# Mutations at a nanobody interface with a Uma2 family endonuclease

A protein surface that mixes hydrocarbon, charge and exposed backbone poses a problem of compromise. A binder has to cover the nonpolar side chains while finding partners for any polar groups it removes from water. The target here, a Uma2 family endonuclease from a Chloroflexota bacterium, offers such a surface across helices, strands and loops, and the binder is a 118-residue nanobody. All structures and binding outcomes described are computed, not measured in a laboratory.

Target sequence, possibly one domain of the protein: MNFYRIMGLMGKGSLMLHERLYTPTEFLEFVQQPENAGRWFELVQGEIVEVPPPTILHTLIGTAFARFLGNFVTTHHLGYVTADGGAYMLGPGMIYVPDAAYISYERAPHVPEKYFLAAPDLAVEIVSPNDKPHEVQKKVANYLEAGTRLVWVVYPEEKAVYVWRKADEGQMLVKKVDLNGILEGDDVLPGFQLAVRDVFPE

Starting nanobody: QVQLVETGGGLVQAGGSLRLSCATSGFFDNVILAGWYRQAPGKERELVASISRSGSPKYADSVKGRFTISRDNAKNTISLEMNSLKPDDTAVYYCNILILGWGIRSNWGQGTQVTVSS

Here is the predicted structure of the unmutated complex.
Amino acid sequence: MNFYRIMGLMGKGSLMLHERLYTPTEFLEFVQQPENAGRWFELVQGEIVEVPPPTILHTLIGTAFARFLGNFVTTHHLGYVTADGGAYMLGPGMIYVPDAAYISYERAPHVPEKYFLAAPDLAVEIVSPNDKPHEVQKKVANYLEAGTRLVWVVYPEEKAVYVWRKADEGQMLVKKVDLNGILEGDDVLPGFQLAVRDVFPE
Amino acid sequence: QVQLVETGGGLVQAGGSLRLSCATSGFFDNVILAGWYRQAPGKERELVASISRSGSPKYADSVKGRFTISRDNAKNTISLEMNSLKPDDTAVYYCNILILGWGIRSNWGQGTQVTVSS
């Protein structure tokens, strides 16, 4: 097991990449425009990004994560777990919908009407065939900058999970956990363990 | 895909009432906001009323006190009671929902005509 440092992924973003910034309110108005209806979106640092539909395999894996996390979190009365469809405002101009997530009662004492107003403590993102690697890394960086403590990036074809954490000096740490490995909740969910093989359908 | 079907439009005299209903073909994810919009000829589509997942309504100033929005999650319908109708209420009325899934999405119905004669 080794965490690898990835320089620059937690670095300062360029304002040139976000010349027009949308607030959450403006984002929802955009989504409601007739020409945008029927398409799925997220808000990423003020930029509106279209999100492709998940595959069946992607959905099955997401459900497994939500089930295992949900059982543990509920049993220990720690907070909420969302599956697909839980939206989180990570900051001004950022609304993400992770495939599964855990948010503590400290961050969210009550179920919100629209979306959680804080970053999840743990986010699960399942890579689909349409995802570009640099967009995945940017999403991870945004979670960690917003205060998410663990991000699990799942690669279904590889049957592996990449565990991301914030490091000192704006860097990120990443560790690969393969099919024979165990995901651990660390300080975020002390005592939580999940065999990677258990989230993949046979 | 989600489909929205509006019913209840028609011709009514000023001062009259209509009830619009919007039926959804399946809730496959969380509907966090639903609403009625209207569009008169030559004008932009405008919000008339919206209702949150918990049932909290909001109204345009022009219809407050006359219109009531409601939501029936068991029947997958959103309704608009329109009382004390005025000729200025004449428009095509559209149902819209906001849905959480792998992102955030909206869907529109095809619209239903409301005509208020003086």

Numbering is sequential along each chain and follows no antibody convention. At the start, most contacts come from the binder's CDR3 loop, with others from CDR1, CDR2 and the framework. Each trial mutates the running best, initially the starting nanobody, and is compared with it. All mutations are in the binder.

## The CDR3 loop

Trial 1 introduces G101Y, and predicted binding weakens sharply. Binder G101 forms a backbone-to-backbone hydrogen bond with target G85, whereas the tyrosine variant cannot be placed reliably on the target. This close approach may leave no room for a ring, or may need a backbone conformation that favors glycine. G101 stays.

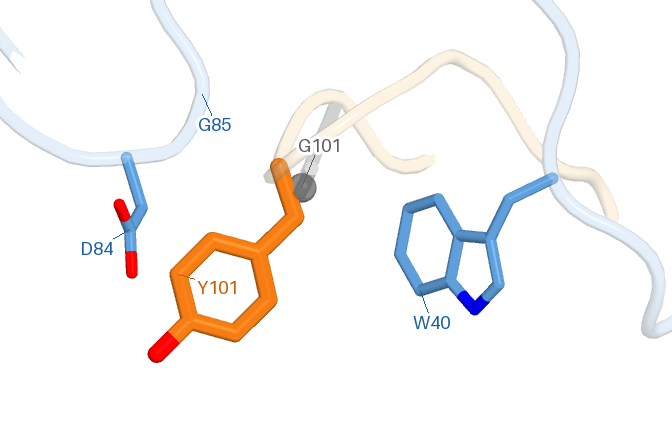
G101Y near target W40, D84 and G85, with the old side chain gray, the new one orange and target residues blue. Only one of the repeated predictions is pictured each time, with dashes for its possible hydrogen bonds; a bond that most other predictions lack is treated as absent in the text.

Trial 2 pairs L100F with W102G, and the binder is expected to underperform the running best. Binder L100 rests against target G85 and A87. Binder W102 covers target W40 and V51 through P54, and hydrogen bonds to the backbone of V51 and P52. The variant's binding mode is uncertain. Removing the whole indole is a plausible cause, although the bulkier F100 may contribute, and neither mutation is kept.

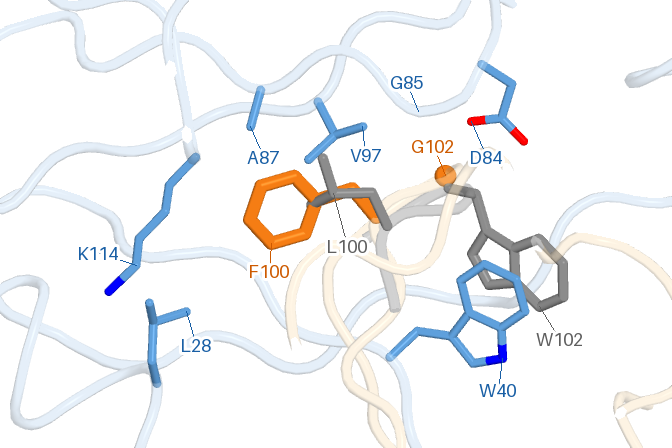
L100F and W102G near target W40, G85, A87 and V97.

In trial 3, with L98K and S106T, the binder is predicted to hold the target far less firmly. Both original residues lie against target V31 and Q32, and binder S106 also hydrogen bonds to the backbone of V31 and G38. No dependable complex emerges. Lysine may bring an unpaired charge into a packed region, or threonine's extra methyl group may crowd the backbone contacts. The pair is discarded.

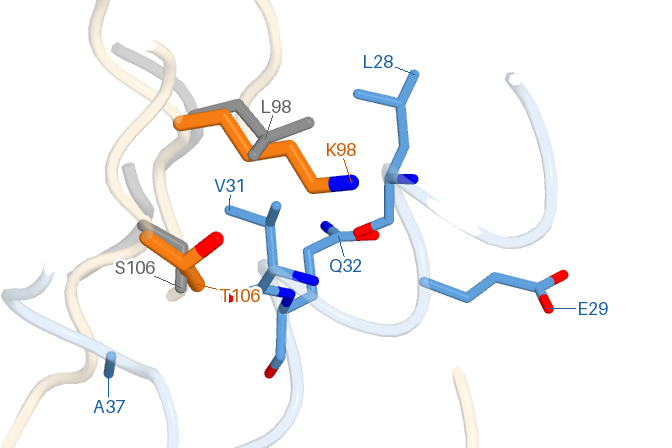
L98K and S106T near target V31 and Q32, with the variant overlaid on the earlier pose.

Trial 4 combines N96D and L100R, and computed binding falls steeply. Binder N96 hydrogen bonds to target Q32, and L100 makes nonpolar contact with target G85 and A87. Both mutations put a charge where a neutral residue meets the target, which could be costly without a counter-charge. The variant's placement is too uncertain to test that idea, and the starting design remains the running best.

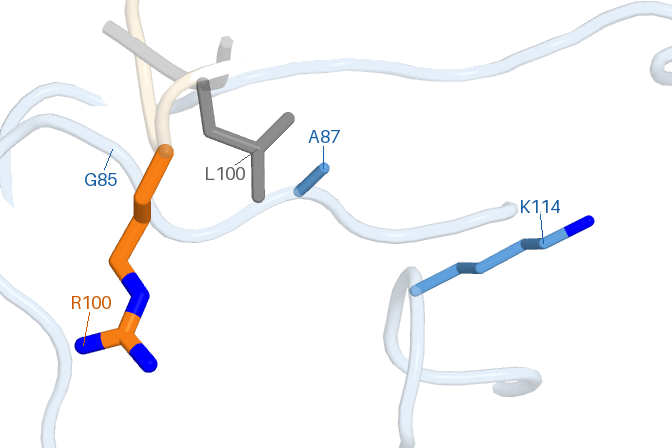
L100R near target G85, A87 and K114, with the variant overlaid on the earlier pose.

Trial 5 brings together F28Y, L98F and I104V, and the binder is expected to fall far short of the running best. Binder F28, in CDR1, has no persistent target contact. Binder I104 touches target F27 and L28 and shares a backbone hydrogen bond with F41. Valine may underfill this spot, while F98 may be too bulky beside target V31 and Q32. With no trustworthy complex, these remain conjectures, and all three mutations are dropped.

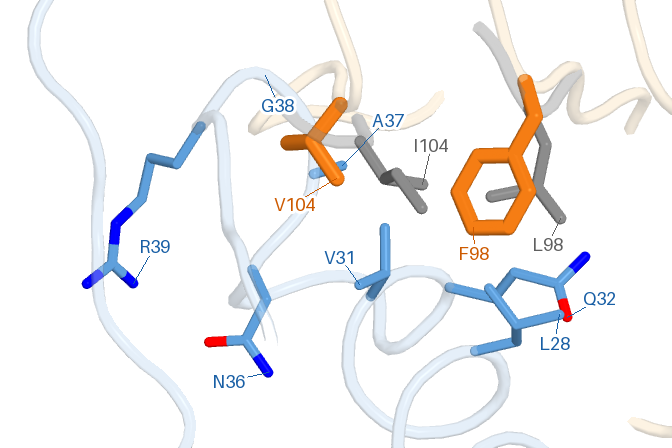
L98F and I104V near target L28, V31 and Q32, with the variant overlaid on the earlier pose.

## CDR1 and CDR2

In trial 6, with N30R and S52N, the binder is predicted to hold the target about as firmly as before. Binder N30 only grazes target G85, while R30 forms a salt bridge with target D84. N52 preserves the hydrogen bond and packing that S52 makes with target E113. The salt bridge brings no evident net gain, perhaps because both charges are already well served by water. The running best is unchanged.

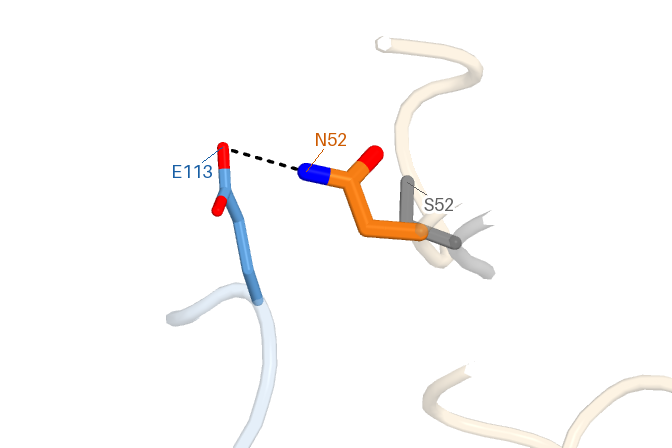
S52N beside target E113.

Trial 7 tests I32V with S54L, and predicted binding holds steady. The shorter V32 loosens the binder's contact with target K114, and L54 leans against target E113 where serine made a hydrogen bond. These peripheral contacts appear tolerant of change, although opposing effects could be cancelling. Neither mutation is carried forward.

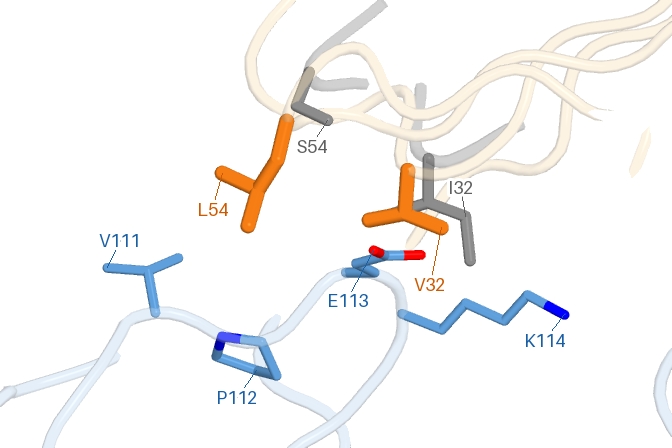
I32V and S54L near target P112, E113 and K114.

## The surface around target F27 and W40

Trial 8 combines L33F, W102H and I104F, and the binder is expected to outbind the running best. F104 keeps isoleucine's contacts with target F27, L28 and F41, and also reaches V31, A87, I95, V97 and Y115. The ring appears to fill a hydrophobic pocket that isoleucine only partly occupies. H102 retains much of tryptophan's packing and its hydrogen bond to the target P52 backbone, and it trades the bond to V51 for one to D84.

In CDR1, F33 sits against target Q32, which leucine only brushes. Binder Y37 loses its hydrogen bond to that glutamine, and binder L98 and W108 stop packing against it, while binder S54 gains a backbone hydrogen bond to target E113. Pocket filling is an attractive explanation, but this trial isolates no single mutation. All three enter the running best.

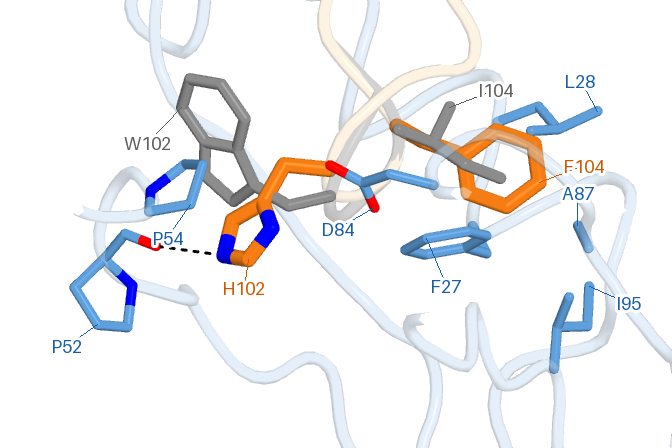
W102H and I104F among target F27, L28, P52, P54, D84, A87 and I95.

## Target E113, Q32 and the strand at F41

In trial 9, with F33L, R53P and S54D, the binder is predicted to hold the target less firmly. D54 keeps a backbone hydrogen bond to target E113 but replaces serine's hydrogen-bonding hydroxyl with a negative charge close to that glutamate. P53 lies against E113, which R53 scarcely reaches, and L33 withdraws from target Q32. New packing, of binder R45 on target P34 and binder L98 on Q32, does not compensate. Charge repulsion is a likely contributor, though proline may also strain CDR2. The set is not retained.

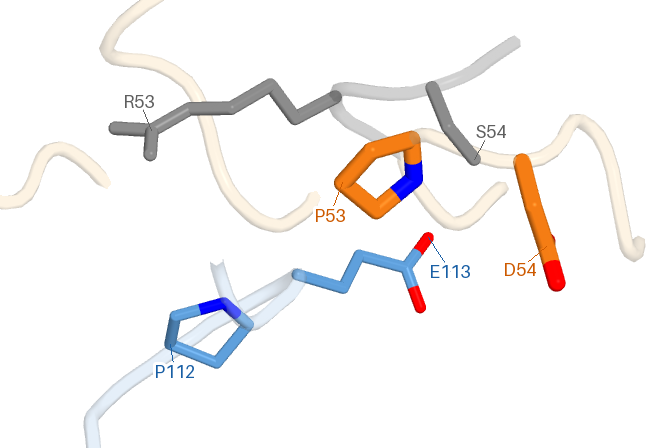
R53P and S54D near target P112 and E113.

Trial 10 introduces G103P, and computed binding weakens greatly. Binder G103 makes only glancing contact with target W40, F41 and V97, yet the proline variant has no reliable bound position. Proline restricts the backbone and removes an amide hydrogen, so it may distort the segment that positions H102 and F104. G103 stays.

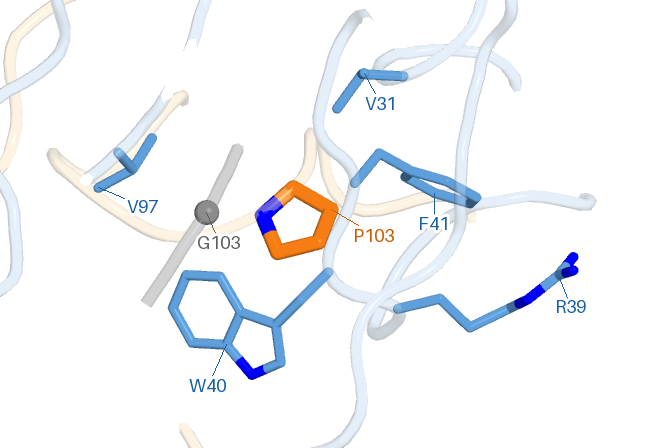
G103P near target W40, F41 and V97, with the variant overlaid on the earlier pose.

Trial 11 makes the reversion F33L alone, and the binder is expected to track the running best closely. Position 33 loses most of its contact with target Q32, but binder Y37 recovers its hydrogen bond there and binder L100 gains contact with target V97. This suggests that the gain in trial 8 comes mainly from positions 102 and 104, singly or together, and the loss in trial 9 from the CDR2 mutations. The running best keeps F33.

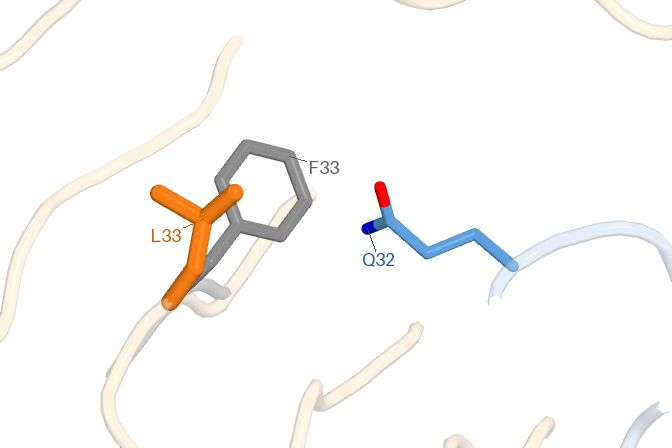
F33L beside target Q32.

In trial 12, with F33M and F104Y, the binder is predicted to grip the target less firmly. M33 only skims target Q32 and K114. Y104 keeps most pocket contacts and hydrogen bonds to the target K114 backbone, but it loses Y115. Binder I32 also comes away from K114, and binder S54 loses its backbone bond to E113, while binder L100 and H102 gain contact with target V97 and H58, respectively. Since position 33 tolerates leucine, the added hydroxyl in a nonpolar pocket is the likelier liability, though methionine is not tested alone. Both mutations are set aside.

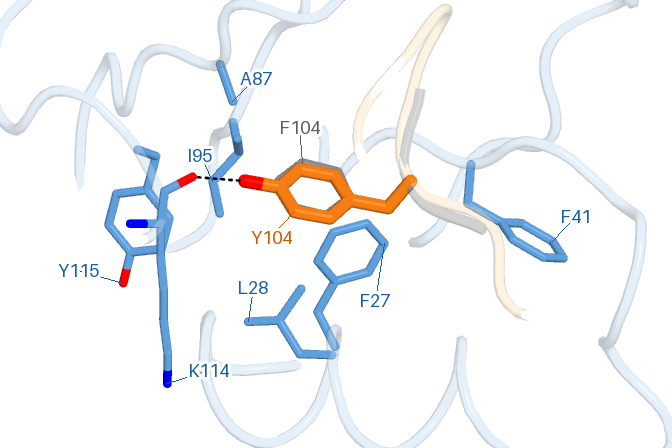
F104Y among target F27, L28, F41, A87, I95, K114 and Y115.

Trial 13 tests N96L, and predicted binding is essentially unchanged. Leucine replaces the hydrogen bond to target Q32 with packing, while binder S106 ceases to pack on the same glutamine. The hydrogen bond therefore seems replaceable by a neutral contact of similar size. N96 is retained.

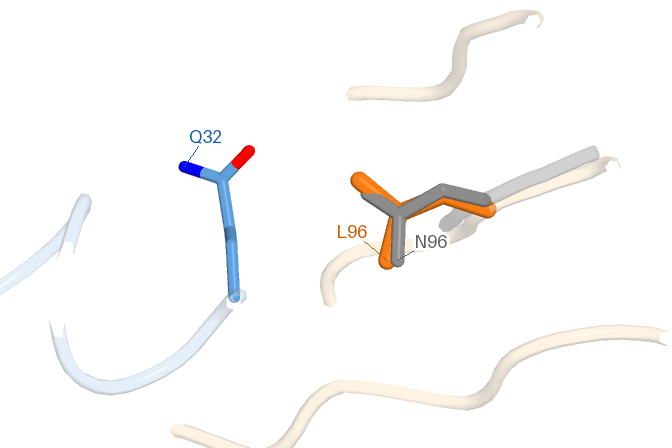
N96L beside target Q32.

## CDR3 along target A37 to W40

Trial 14 introduces R105S, and the binder is expected to surpass the running best. Binder R105 lies along target G38, R39 and W40. Serine keeps the W40 contact and adds a hydrogen bond to the R39 backbone, although binder H102 no longer packs on target V51. A short polar side chain probably suits this exposed backbone, and it also removes a positive charge from beside a target arginine. S105 joins the running best.

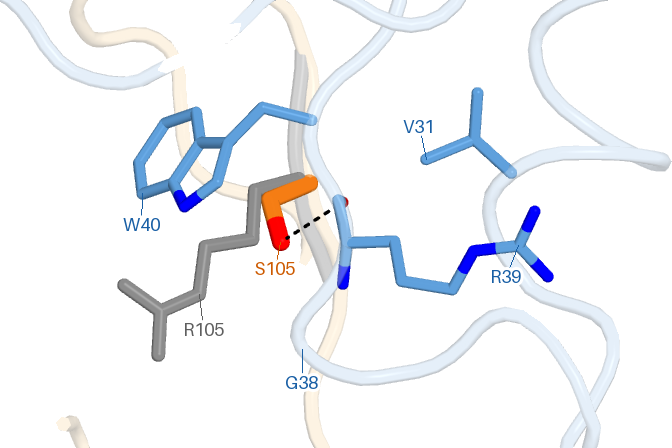
R105S near target G38, R39 and W40.

In trial 15, with I99Q and L100V, the binder is predicted to hold the target more firmly. Q99 rests on target W40, as isoleucine does. V100 keeps the contact with target G85 and exchanges A87 for V97. Nearby, binder L98 regains its packing on target Q32 as binder F33 loses its own. The smaller valine may let the loop settle better, but these modest shifts do not clearly explain the gain or assign it to either mutation. Both are carried forward.

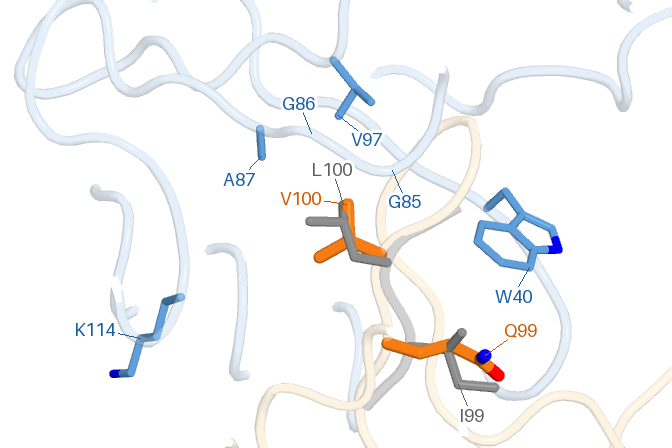
I99Q and L100V near target W40, G85, A87 and V97.

Trial 16 tests N107Q, and computed binding stays level. Both amides make only marginal contact with target A37 and G38, so the extra methylene appears to find nothing to engage. The running best keeps N107.

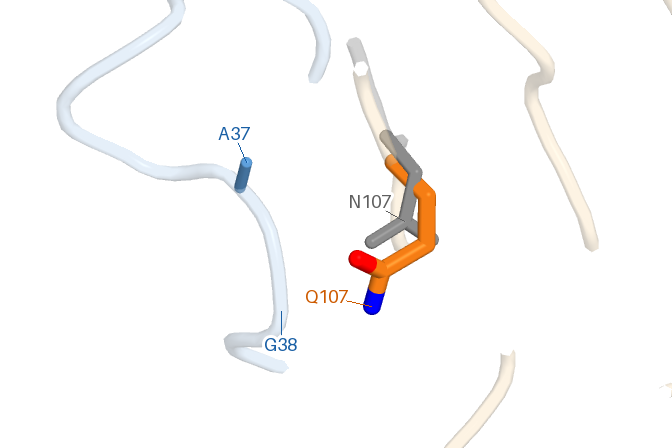
N107Q near target A37 and G38.

Trial 17 introduces S105G, and the binder is expected to perform far below the running best. Binder S105 hydrogen bonds to the target R39 backbone and touches W40, whereas the glycine variant yields no credible complex. The missing hydrogen bond is unlikely to be the whole reason, because arginine supports a complex without it. More probably, removing the side chain sacrifices W40 packing and makes the loop too flexible. S105 stays.

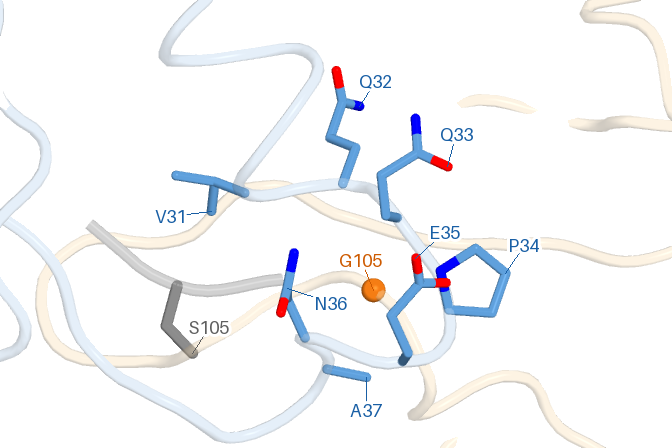
S105G near target V31, Q32 and A37, with the variant overlaid on the earlier pose.

In trial 18, with L98Q and S105G, the binder is predicted to hold the target much less firmly. Binder L98 covers target L28, V31 and Q32 in the running best, but the variant cannot be positioned with confidence. Glutamine may be a poor match for that largely nonpolar patch. However, S105G alone already causes a large loss, so the effect of L98Q is unresolved. Neither is kept.

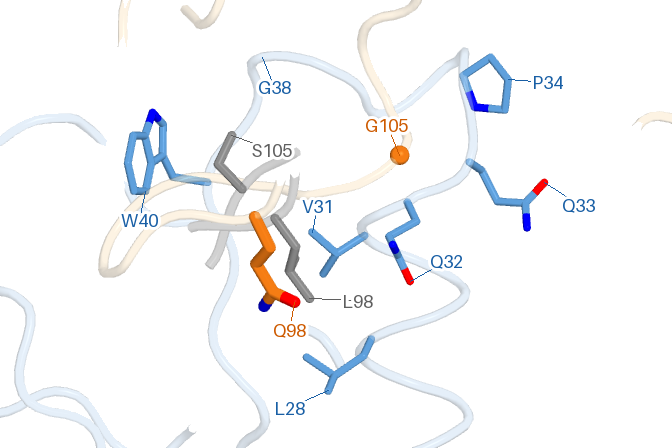
L98Q and S105G near target L28, V31, Q32 and W40, with the variant overlaid on the earlier pose.

## The complex as a whole

The best design overall comes from trial 15 and carries L33F, I99Q, L100V, W102H, I104F and R105S. Its interface is modelled with confidence, and it is predicted to bind far better than the starting nanobody.

Final nanobody: QVQLVETGGGLVQAGGSLRLSCATSGFFDNVIFAGWYRQAPGKERELVASISRSGSPKYADSVKGRFTISRDNAKNTISLEMNSLKPDDTAVYYCNILQVGHGFSSNWGQGTQVTVSS

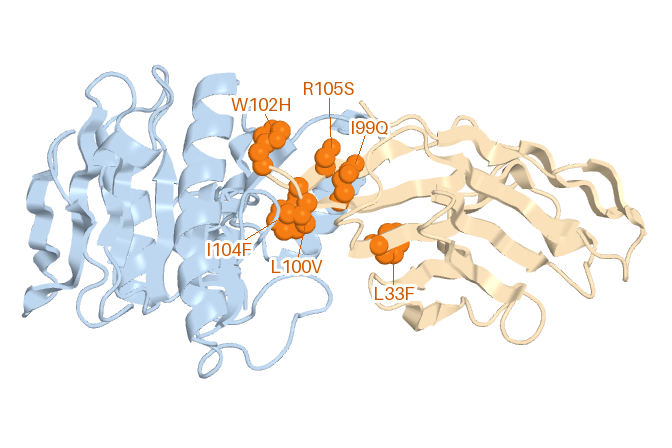
The whole final complex, with the target pale blue, the binder pale orange and side chains that differ from the start shown as orange spheres.

The predictions favor a CDR3 that combines hydrophobic packing with hydrogen bonds to the target backbone. They favor phenylalanine at binder position 104, in the pocket lined by target F27, L28, V31, A87, I95, V97 and Y115, and histidine at 102, against target W40, P53 and P54. Serine suits 105, beside the target R39 backbone, and glycine is preferred at 101 and 103. Binder G101, F104 and S106 pair their backbones with target G85, F41 and G38, respectively. Leucine at 98, glutamine at 99, a compact aliphatic residue at 100 and serine at 106 complete the favored loop, though none is tested alone.

Around this core, binder N96 and W108 engage target Q32, and neutral residues at 52 and 54 meet target E113. Binder positions 30, 32, 33, 52, 96 and 107 tolerate some substitution with little predicted effect. The clearest changes to avoid are tyrosine at 101, proline at 103 and glycine at 105. Combined mutations also argue, less directly, against removing the ring at 102, adding a hydroxyl at 104, placing charges at 96, 98 or 100, and setting an acidic side chain beside target E113.